# Antibody binding to a helix-turn-helix DNA binding domain

The target is a helix-turn-helix DNA binding domain protein, or possibly one domain of it. The binder is an antibody Fv.

Target sequence: MIEYMSVGEVAEYLGLSLNTIKSYDRRGYMPEPDARIGRNFGWSQATIDEWHANRPGRGSRTDLHG

Starting design: VH: EVQLVESGGGLVQPGGSLRLSCAASGFTLSDYEMHWVRQAPGKGLEWVAYIRAKKDRIDYADSVKGRFTISADTSKNTAYLQMNSLRAEDTAVYYCSRADFEPDYGISLAYWGQGTLVTVSS VL: DIQMTQSPSSLSASVGDRVTITCRASQADGLNIAWYQQKPGKAPKLLIYAASILQSGVPSRFSGSGSGTDFTLTISSLQPEDFATYYCQSLDLYFTFGQGTKVEIK

Predicted complex (target, then binder):
């Protein structure tokens, strides 16, 4: 069985508010979903973990300026 | 060094139009969320709009919807705010800002231009 | 929509004072609350993001705290360069600024 997290489950998994993850999704910061059921997206834990480790808008360093 | 330079402000009559520019240097503008924030003389800050050009994401404050259009030209590394049907209450200094993003913390408006003044007056 | 209400609207303080400014959201939007400093004729400067994270280059006398709908900016020992207007902003689903708090010399 392949398990996917909803927007709400991603928020709980990361310790963030639901509105935070909704905002990320609306603004295109979330990684590509691994699944879709109708209009609802799903992400595997592996996808979220990789995305979280490779933070959007940063390279391999945390000191990117301009 | 990250730099943002707004231009295109000036005096315009009610009902008129202006196009503001936000020229970016030190980063690729289309990789970031760009915001416009305005401040009427002697008043507080008011969010106006954002664009995330690479993801085709745009939103506006209710006070400007239908009158203002935000856009970006990646070849010029510049964001624009087209302001139509201007009203006296649109008189403000207009700032552009680059947002930084972190998954744990969200966006932050860390970089700001110097602002450009728009005066809407008969 | 969300409204952000700062208290107080202005205050007078002396160098060395501890200053506390509050920001109340009309509804919770998440923990992404930012604080800005603005001096006359200048652009806003980011001080705090995500309610409590100090922006790089900002002195450690500035701190932020809060959750839900109630947030606080604290200046532990006011310095001459800290006389300015301060704004909070919600940054999750909404982008609303507070009305500002002017900190003046006593």
């Amino acid at each position: 069985m392949i398990e996917y997290m909803s927007v709400g489950e991603v928020a709980e998994y990361l310790g963030l508010s639901l509105n935070t993850i909704k905002s990320y999704d609306r603004r295109g910061y979330m990684p590509e979903p691994d699944a879709r059921i109708g209009r609802n997206f799903g992400w595997s834990q592996a996808t979220i973990d990789e995305w979280h480790a490779n933070r959007p808008g940063r390279g391999s360093r945390t000191d990117l300026h301009g | 060094e990250v730099q943002l330079v707004e231009s295109g402000g000036g005096l315009v009559q009610p009902g008129g139009s202006l196009r503001l520019s936000c020229a970016a240097s030190g980063f690729t503008l289309s990789d970031y969320e760009m915001h416009w924030v305005r401040q009427a003389p002697g008043k507080g800050l008011e969010w106006v709009a954002y664009i995330r050009a690479k993801k085709d994401r745009i939103d506006y404050a209710d006070s400007v919807k239908g009158r203002f259009t935000i856009s970006a030209d990646t070849s010029k590394n510049t964001a624009y705010l087209q302001m139509n049907s201007l009203r006296a209450e649109d008189t403000a200094v207009y700032y552009c800002s680059r947002a930084d993003f972190e998954p744990d913390y969200g966006i932050s408006l860390a970089y700001w231009g110097q602002g450009t003044l728009v005066t809407v007056s008969s | 929509d969300i409204q952000m209400t700062q208290s107080p609207s202005s205050l007078s303080a002396s160098v060395g004072d501890r200053v506390t400014i509050t920001c109340r959201a009309s509804q919770a939007d998440g923990l992404n609350i930012a604080w800005y400093q603005q001096k006359p004729g200048k652009a806003p400067k980011l001080l705090i993001y995500a309610a409590s994270i100090l922006q790089s280059g900002v002195p450690s006398r500035f701190s932020g705290s809060g959750s839900g709908t109630d947030f606080t900016l604290t200046i532990s020992s006011l310095q001459p360069e800290d006389f300015a207007t301060y704004y909070c902003q919600s940054l999750d689903l909404y982008f609303t600024f507070g009305q500002g708090t002017k900190v003046e010399i006593k």

Numbering runs sequentially along each chain, not by an antibody scheme. Binder residues are marked heavy or light, and unmarked residues are the target's. All structures and outcomes here are computed predictions, untested by experiment.

The site spans a helical stretch containing N19, T20, S23, Y24 and R27, the following loop with G28 and Y29, and a patch formed by W51, H52 and R55. In the starting design, heavy CDR-H3 lies across the aromatic residues, CDR-H1 and CDR-H2 meet R27 and Y29, and light CDR-L3 runs along the helix.

## 1. Heavy F27M

Heavy F27M seems not to matter for predicted binding. Neither phenylalanine nor methionine makes a lasting target contact from this CDR-H1 position, which probably explains the indifference. The starting design remains the current lead.

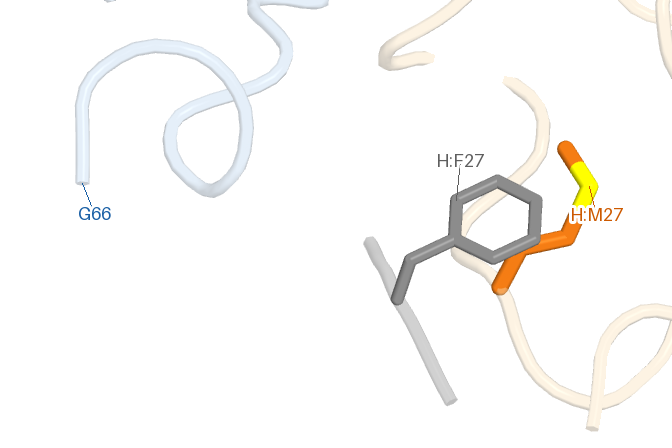
Heavy F27M with target G66, showing the old side chain in gray, the new one in orange and the target in blue. These views use one predicted model apiece and draw its polar contacts as dashes; some don't hold up in repeat predictions, and the text doesn't count them.

## 2. Heavy E33P

One would expect the heavy E33P variant to bind more weakly than the current lead. The CDR-H1 glutamate forms a salt bridge with R27 and both hydrogen-bonds to and rests against Y29. With proline, no reliable pose emerges. Proline offers neither the charge nor the hydrogen-bonding side chain, and it may also distort the backbone. The glutamate stays.

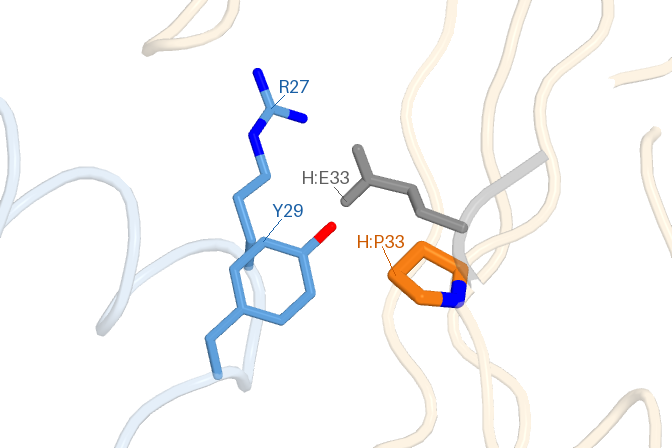
Heavy E33P with target R27 and Y29.

## 3. Light D92V

In the predictions, light D92V appears to boost binding. The CDR-L3 aspartate hydrogen-bonds to T20 and uses its backbone to bond with S23 and R27. Valine keeps the S23 bond, gives up the others and sits against N19. A small nonpolar group may suit this spot because it avoids the cost of stripping water from a carboxylate. This variant becomes the current lead.

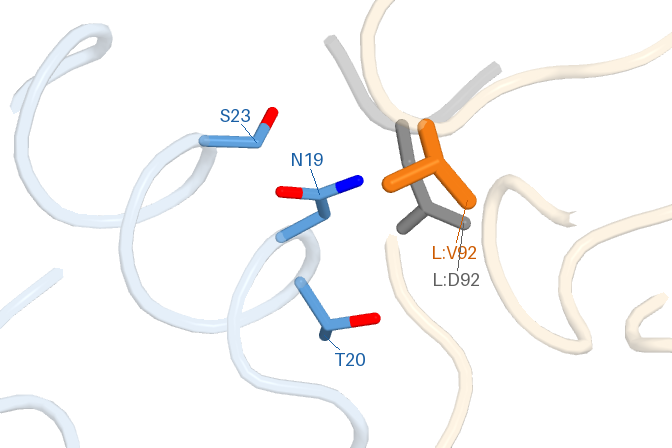
Light D92V with target N19, T20 and S23.

## 4. Heavy P103A/light D29N

Judged against the current lead, heavy P103A/light D29N confers greatly diminished predicted binding. The CDR-H3 proline leans on W51 and makes a backbone hydrogen bond to Y24, while the CDR-L1 aspartate only grazes S17 and N19. The variant has no dependable pose. Alanine could leave the loop looser and W51 less covered, but the two substitutions cannot be separated. Neither is kept.

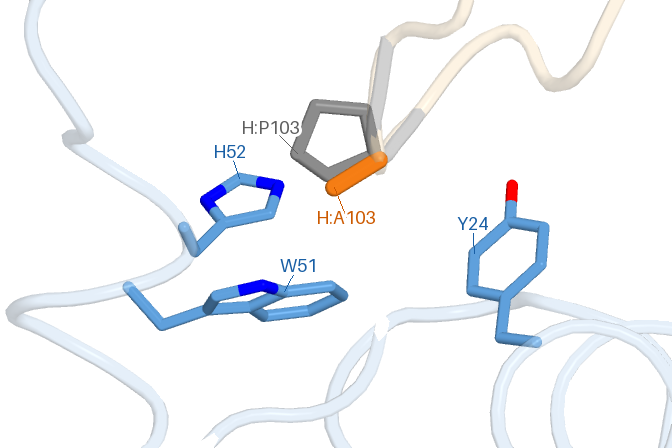
Heavy P103A with target Y24, W51 and H52, the variant laid onto the earlier design's pose.

## 5. Heavy Y50E/I107R

The heavy Y50E/I107R variant's modelled binding underperforms the current lead. Heavy Y50 in CDR-H2 lies against R27, and heavy I107 in CDR-H3 against R27 and Y29. The variant adopts a different pose, where the glutamate has no persistent contact and the arginine hydrogen-bonds to the backbone at L14 and G15. Placing charges where uncharged side chains flank R27 plausibly disrupts the original fit. Both are dropped.

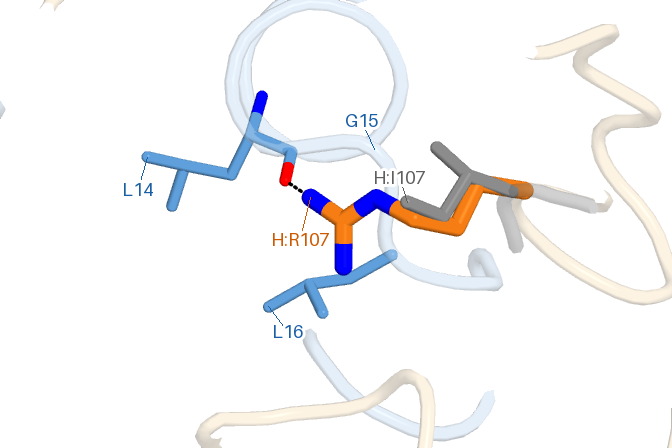
Heavy I107R with target L14, G15 and L16, the old binder laid onto the new pose.

## 6. Heavy F101M

With heavy F101M, the binder is predicted to grip the target far worse. The CDR-H3 phenylalanine nestles among Y24, Y29 and W51, whereas the methionine variant cannot be placed with confidence. Methionine is hydrophobic too, so the result suggests that this aromatic cluster favors a flat, rigid ring. The lead is unchanged.

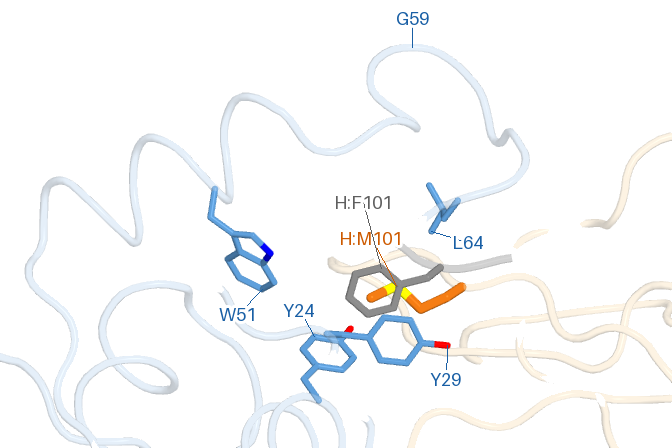
Heavy F101M with target Y24, Y29, W51, G59 and L64.

## 7. Heavy F101I

Heavy F101I seems to hurt predicted binding. Isoleucine holds on to Y29 but no longer reaches Y24 or W51, and the pose shifts. Heavy P103 leaves Y24 and W51 for a backbone bond to R55, heavy D104 loses its hydrogen bond to H52, and heavy Y105 settles against L16 and Y24. The shorter, branched side chain apparently cannot hold the loop in place. Phenylalanine is retained.

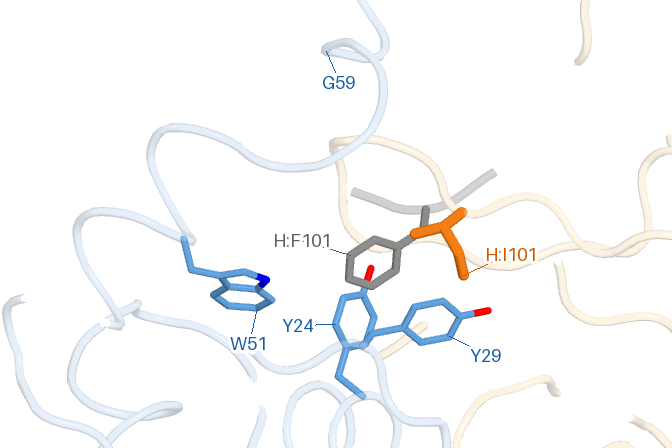
Heavy F101I with target Y24, Y29, W51 and G59.

## 8. Light G30K/Y49D

One would expect light G30K/Y49D to bind less tightly than the current lead. Light G30 in CDR-L1 just brushes S17, and the lysine makes only glancing contact with G15, L16, S17 and T20. The framework residue light Y49 rests on R61, but aspartate forms no stable contact, despite its complementary charge. The lost packing may contribute, though neither substitution is tested alone. Both are discarded.

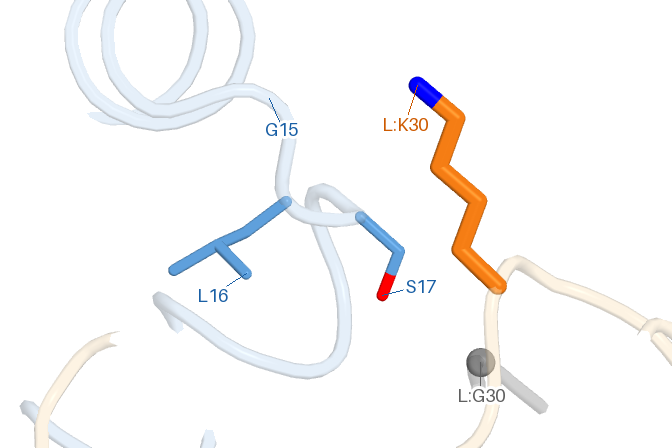
Light G30K with target G15, L16 and S17.

## 9. Heavy R52F

By the prediction, heavy R52F appears to strengthen binding. The CDR-H2 arginine hydrogen-bonds to the backbone of R27 and G28 and lies against Y29. Phenylalanine keeps only the Y29 contact, while heavy K55 now meets G28 and bonds to its backbone. An aromatic ring is probably a better partner for Y29, and removing a positive charge near R27 may also help. The substitution joins light D92V in the current lead.

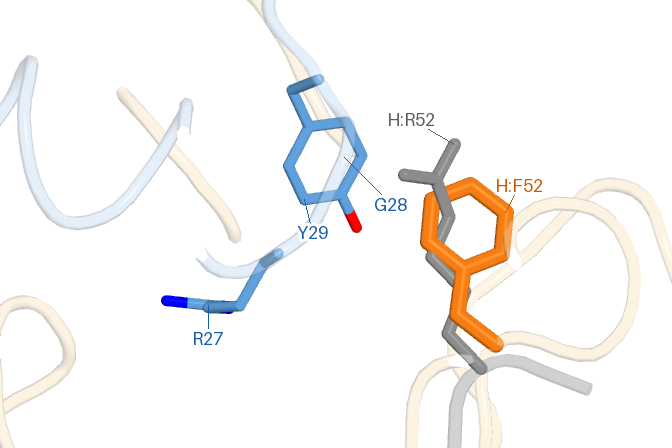
Heavy R52F with target R27, G28 and Y29.

## 10. Heavy F101W

Relative to the current lead, heavy F101W confers essentially no change in predicted binding. Tryptophan contacts Y24, Y29 and W51, as phenylalanine does. The pose shifts and heavy E102 gains a backbone hydrogen bond to Y24. This fits a preference for an aromatic ring, with no evident reward for a larger one. The lead keeps phenylalanine.

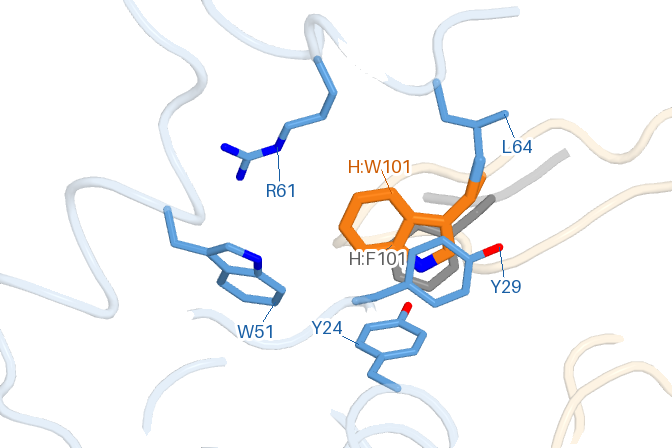
Heavy F101W with target Y24, Y29, W51, R61 and L64.

## 11. Heavy F52M/F101L

The computed binding of heavy F52M/F101L falls short of the current lead. Methionine preserves the Y29 contact, but leucine also touches only Y29, giving up Y24 and W51. In the shifted pose, heavy P103 comes away from Y24, W51 and H52, while heavy Y105 engages L16 and Y24 and heavy E102 bonds to R55 through its backbone. The rearrangement resembles trial 7, though either lost ring could contribute. Neither substitution is carried forward.

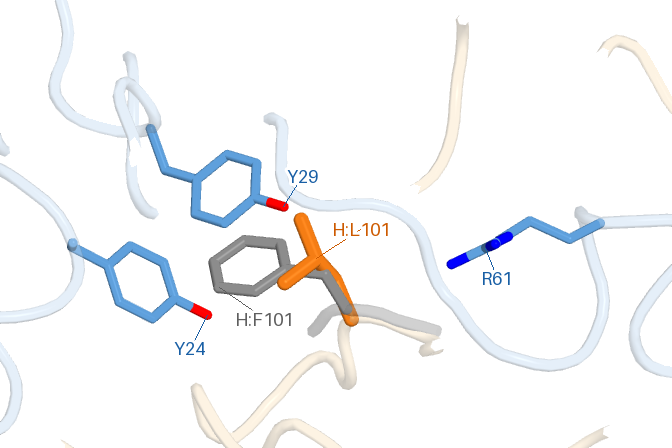
Heavy F101L with target Y24, Y29 and R61, the old binder laid onto the new pose.

## 12. Heavy P103W

With heavy P103W, the binder's predicted hold on the target is much weaker. Tryptophan keeps proline's backbone bond to Y24 and its contacts with W51 and H52, and adds L14, L16 and R55. However, the pose shifts, and heavy F101 loses its packing on W51, as does heavy D104 on H52. The bulky ring may pry its neighbors away, so touching more of the target need not help. Proline stays.

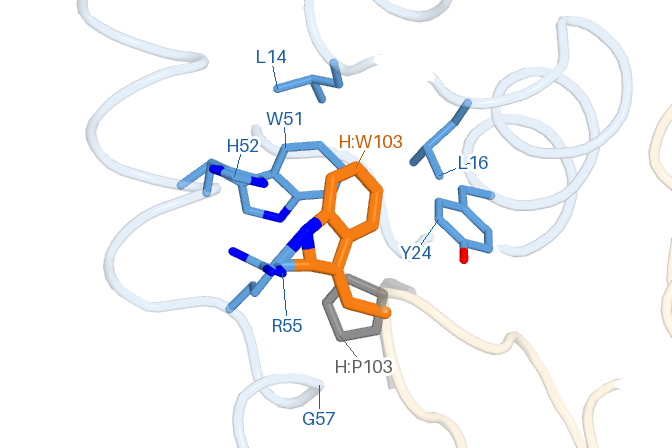
Heavy P103W with target L14, L16, Y24, W51, H52, R55 and G57, the old binder laid onto the new pose.

## 13. Heavy F101I

Heavy F101I, now in the lead carrying heavy F52, seems to hurt predicted binding severely. Isoleucine again keeps only Y29. The pose shifts, heavy P103 loses Y24, W51 and H52, and heavy Y105 moves onto L16 and Y24. A setback in both backgrounds supports the need for a ring here, although the contacts do not explain why this one is larger. The lead stands.

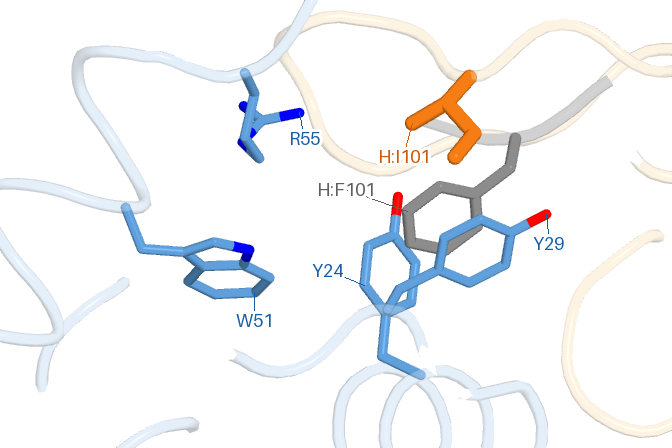
Heavy F101I with target Y24, Y29, W51 and R55.

## 14. Heavy F52M

One would expect heavy F52M alone to bind more weakly than the current lead. Phenylalanine lies against Y29, whereas methionine here merely skims R27. Both are uncharged, so the advantage of phenylalanine over arginine probably involves the ring itself and not just charge removal. This substitution could also account for some or all of the result in trial 11. It is not kept.

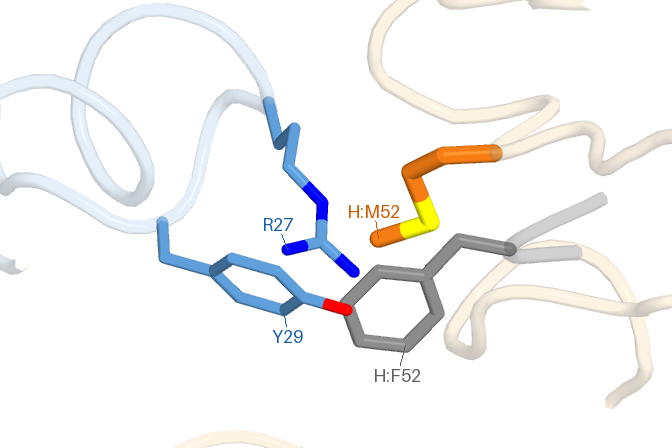
Heavy F52M with target R27 and Y29.

## 15. Heavy P103I/light F95D

In the model, heavy P103I/light F95D appears to improve binding. Isoleucine preserves the backbone bond to Y24 and the packing on W51 and H52, and extends to R55. In CDR-L3, aspartate replaces a ring resting on R27 with a salt bridge to it. As the pose shifts, heavy E102 and light V92 gain backbone bonds to Y24 and R26 respectively, while heavy F101 loses W51. A moderate hydrophobic group and a complementary charge both make chemical sense, but neither can be credited alone. The pair enters the current lead.

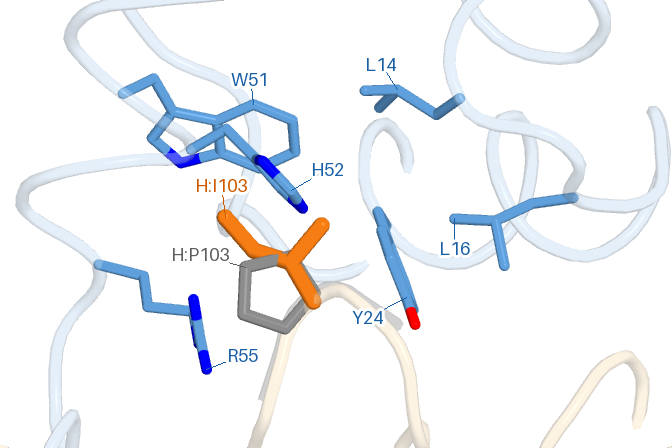
Heavy P103I with target L14, L16, Y24, W51, H52 and R55, the old binder laid onto the new pose.

## 16. Heavy I103T/I107E

Against the current lead, heavy I103T/I107E confers sharply reduced predicted binding. Threonine keeps the Y24 bond and W51 contact but loses H52 and R55. Glutamate, replacing an isoleucine that flanks R27 and Y29, forms a salt bridge with R27 and a hydrogen bond to Y29. Those bonds may not repay the lost hydrophobic surface, or a further acid may crowd heavy E33 and light D95 around R27. The cause is not isolated, and both substitutions are dropped.

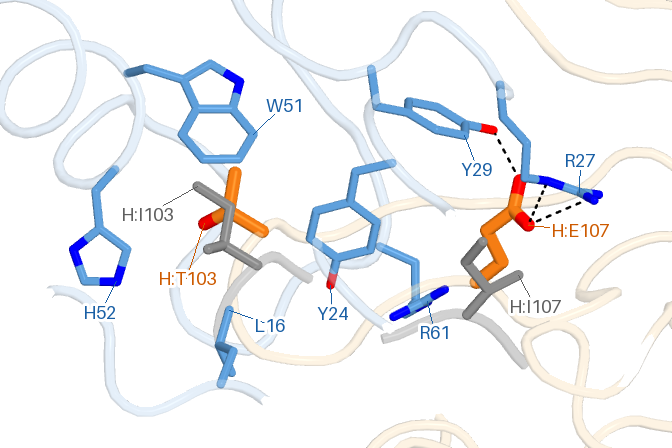
Heavy I103T/I107E with target L16, Y24, R27, Y29, W51, H52 and R61.

## The final design

The best design is the lead from trial 15, carrying heavy R52F/P103I and light D92V/F95D. It is predicted to bind far better than the starting design, with moderate confidence in the modelled interface.

Final design: VH: EVQLVESGGGLVQPGGSLRLSCAASGFTLSDYEMHWVRQAPGKGLEWVAYIFAKKDRIDYADSVKGRFTISADTSKNTAYLQMNSLRAEDTAVYYCSRADFEIDYGISLAYWGQGTLVTVSS VL: DIQMTQSPSSLSASVGDRVTITCRASQADGLNIAWYQQKPGKAPKLLIYAASILQSGVPSRFSGSGSGTDFTLTISSLQPEDFATYYCQSLVLYDTFGQGTKVEIK

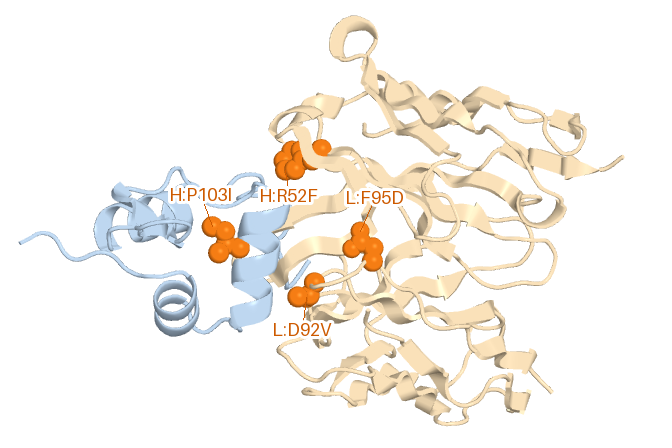
The whole final complex, with the target in pale blue, the binder in pale orange and side chains that differ from the start as orange spheres.

## What this target wants from a binder

The predictions favor aromatic rings against the target's tyrosines: phenylalanine or tryptophan at heavy 101, beside Y24 and Y29, and phenylalanine at heavy 52, beside Y29. At heavy 103, facing W51 and H52, they point to a medium-sized nonpolar residue, either proline or the isoleucine introduced together with light D95. At light 92, by N19, they prefer valine to aspartate.

Around R27, the favored arrangement combines salt bridges from heavy E33 and light D95 with uncharged packing from heavy Y50 and heavy I107. Backbone hydrogen bonds from CDR-H3 to Y24 and from CDR-L3 to S23 and R26 complete the core of the modelled interface.

The predictions argue against nonaromatic replacements at heavy 101, methionine at heavy 52, proline at heavy 33 and tryptophan at heavy 103. Alanine or threonine at heavy 103 and charges at heavy 50, heavy 107, light 30 or light 49 also look unfavorable, though that evidence comes only from paired substitutions.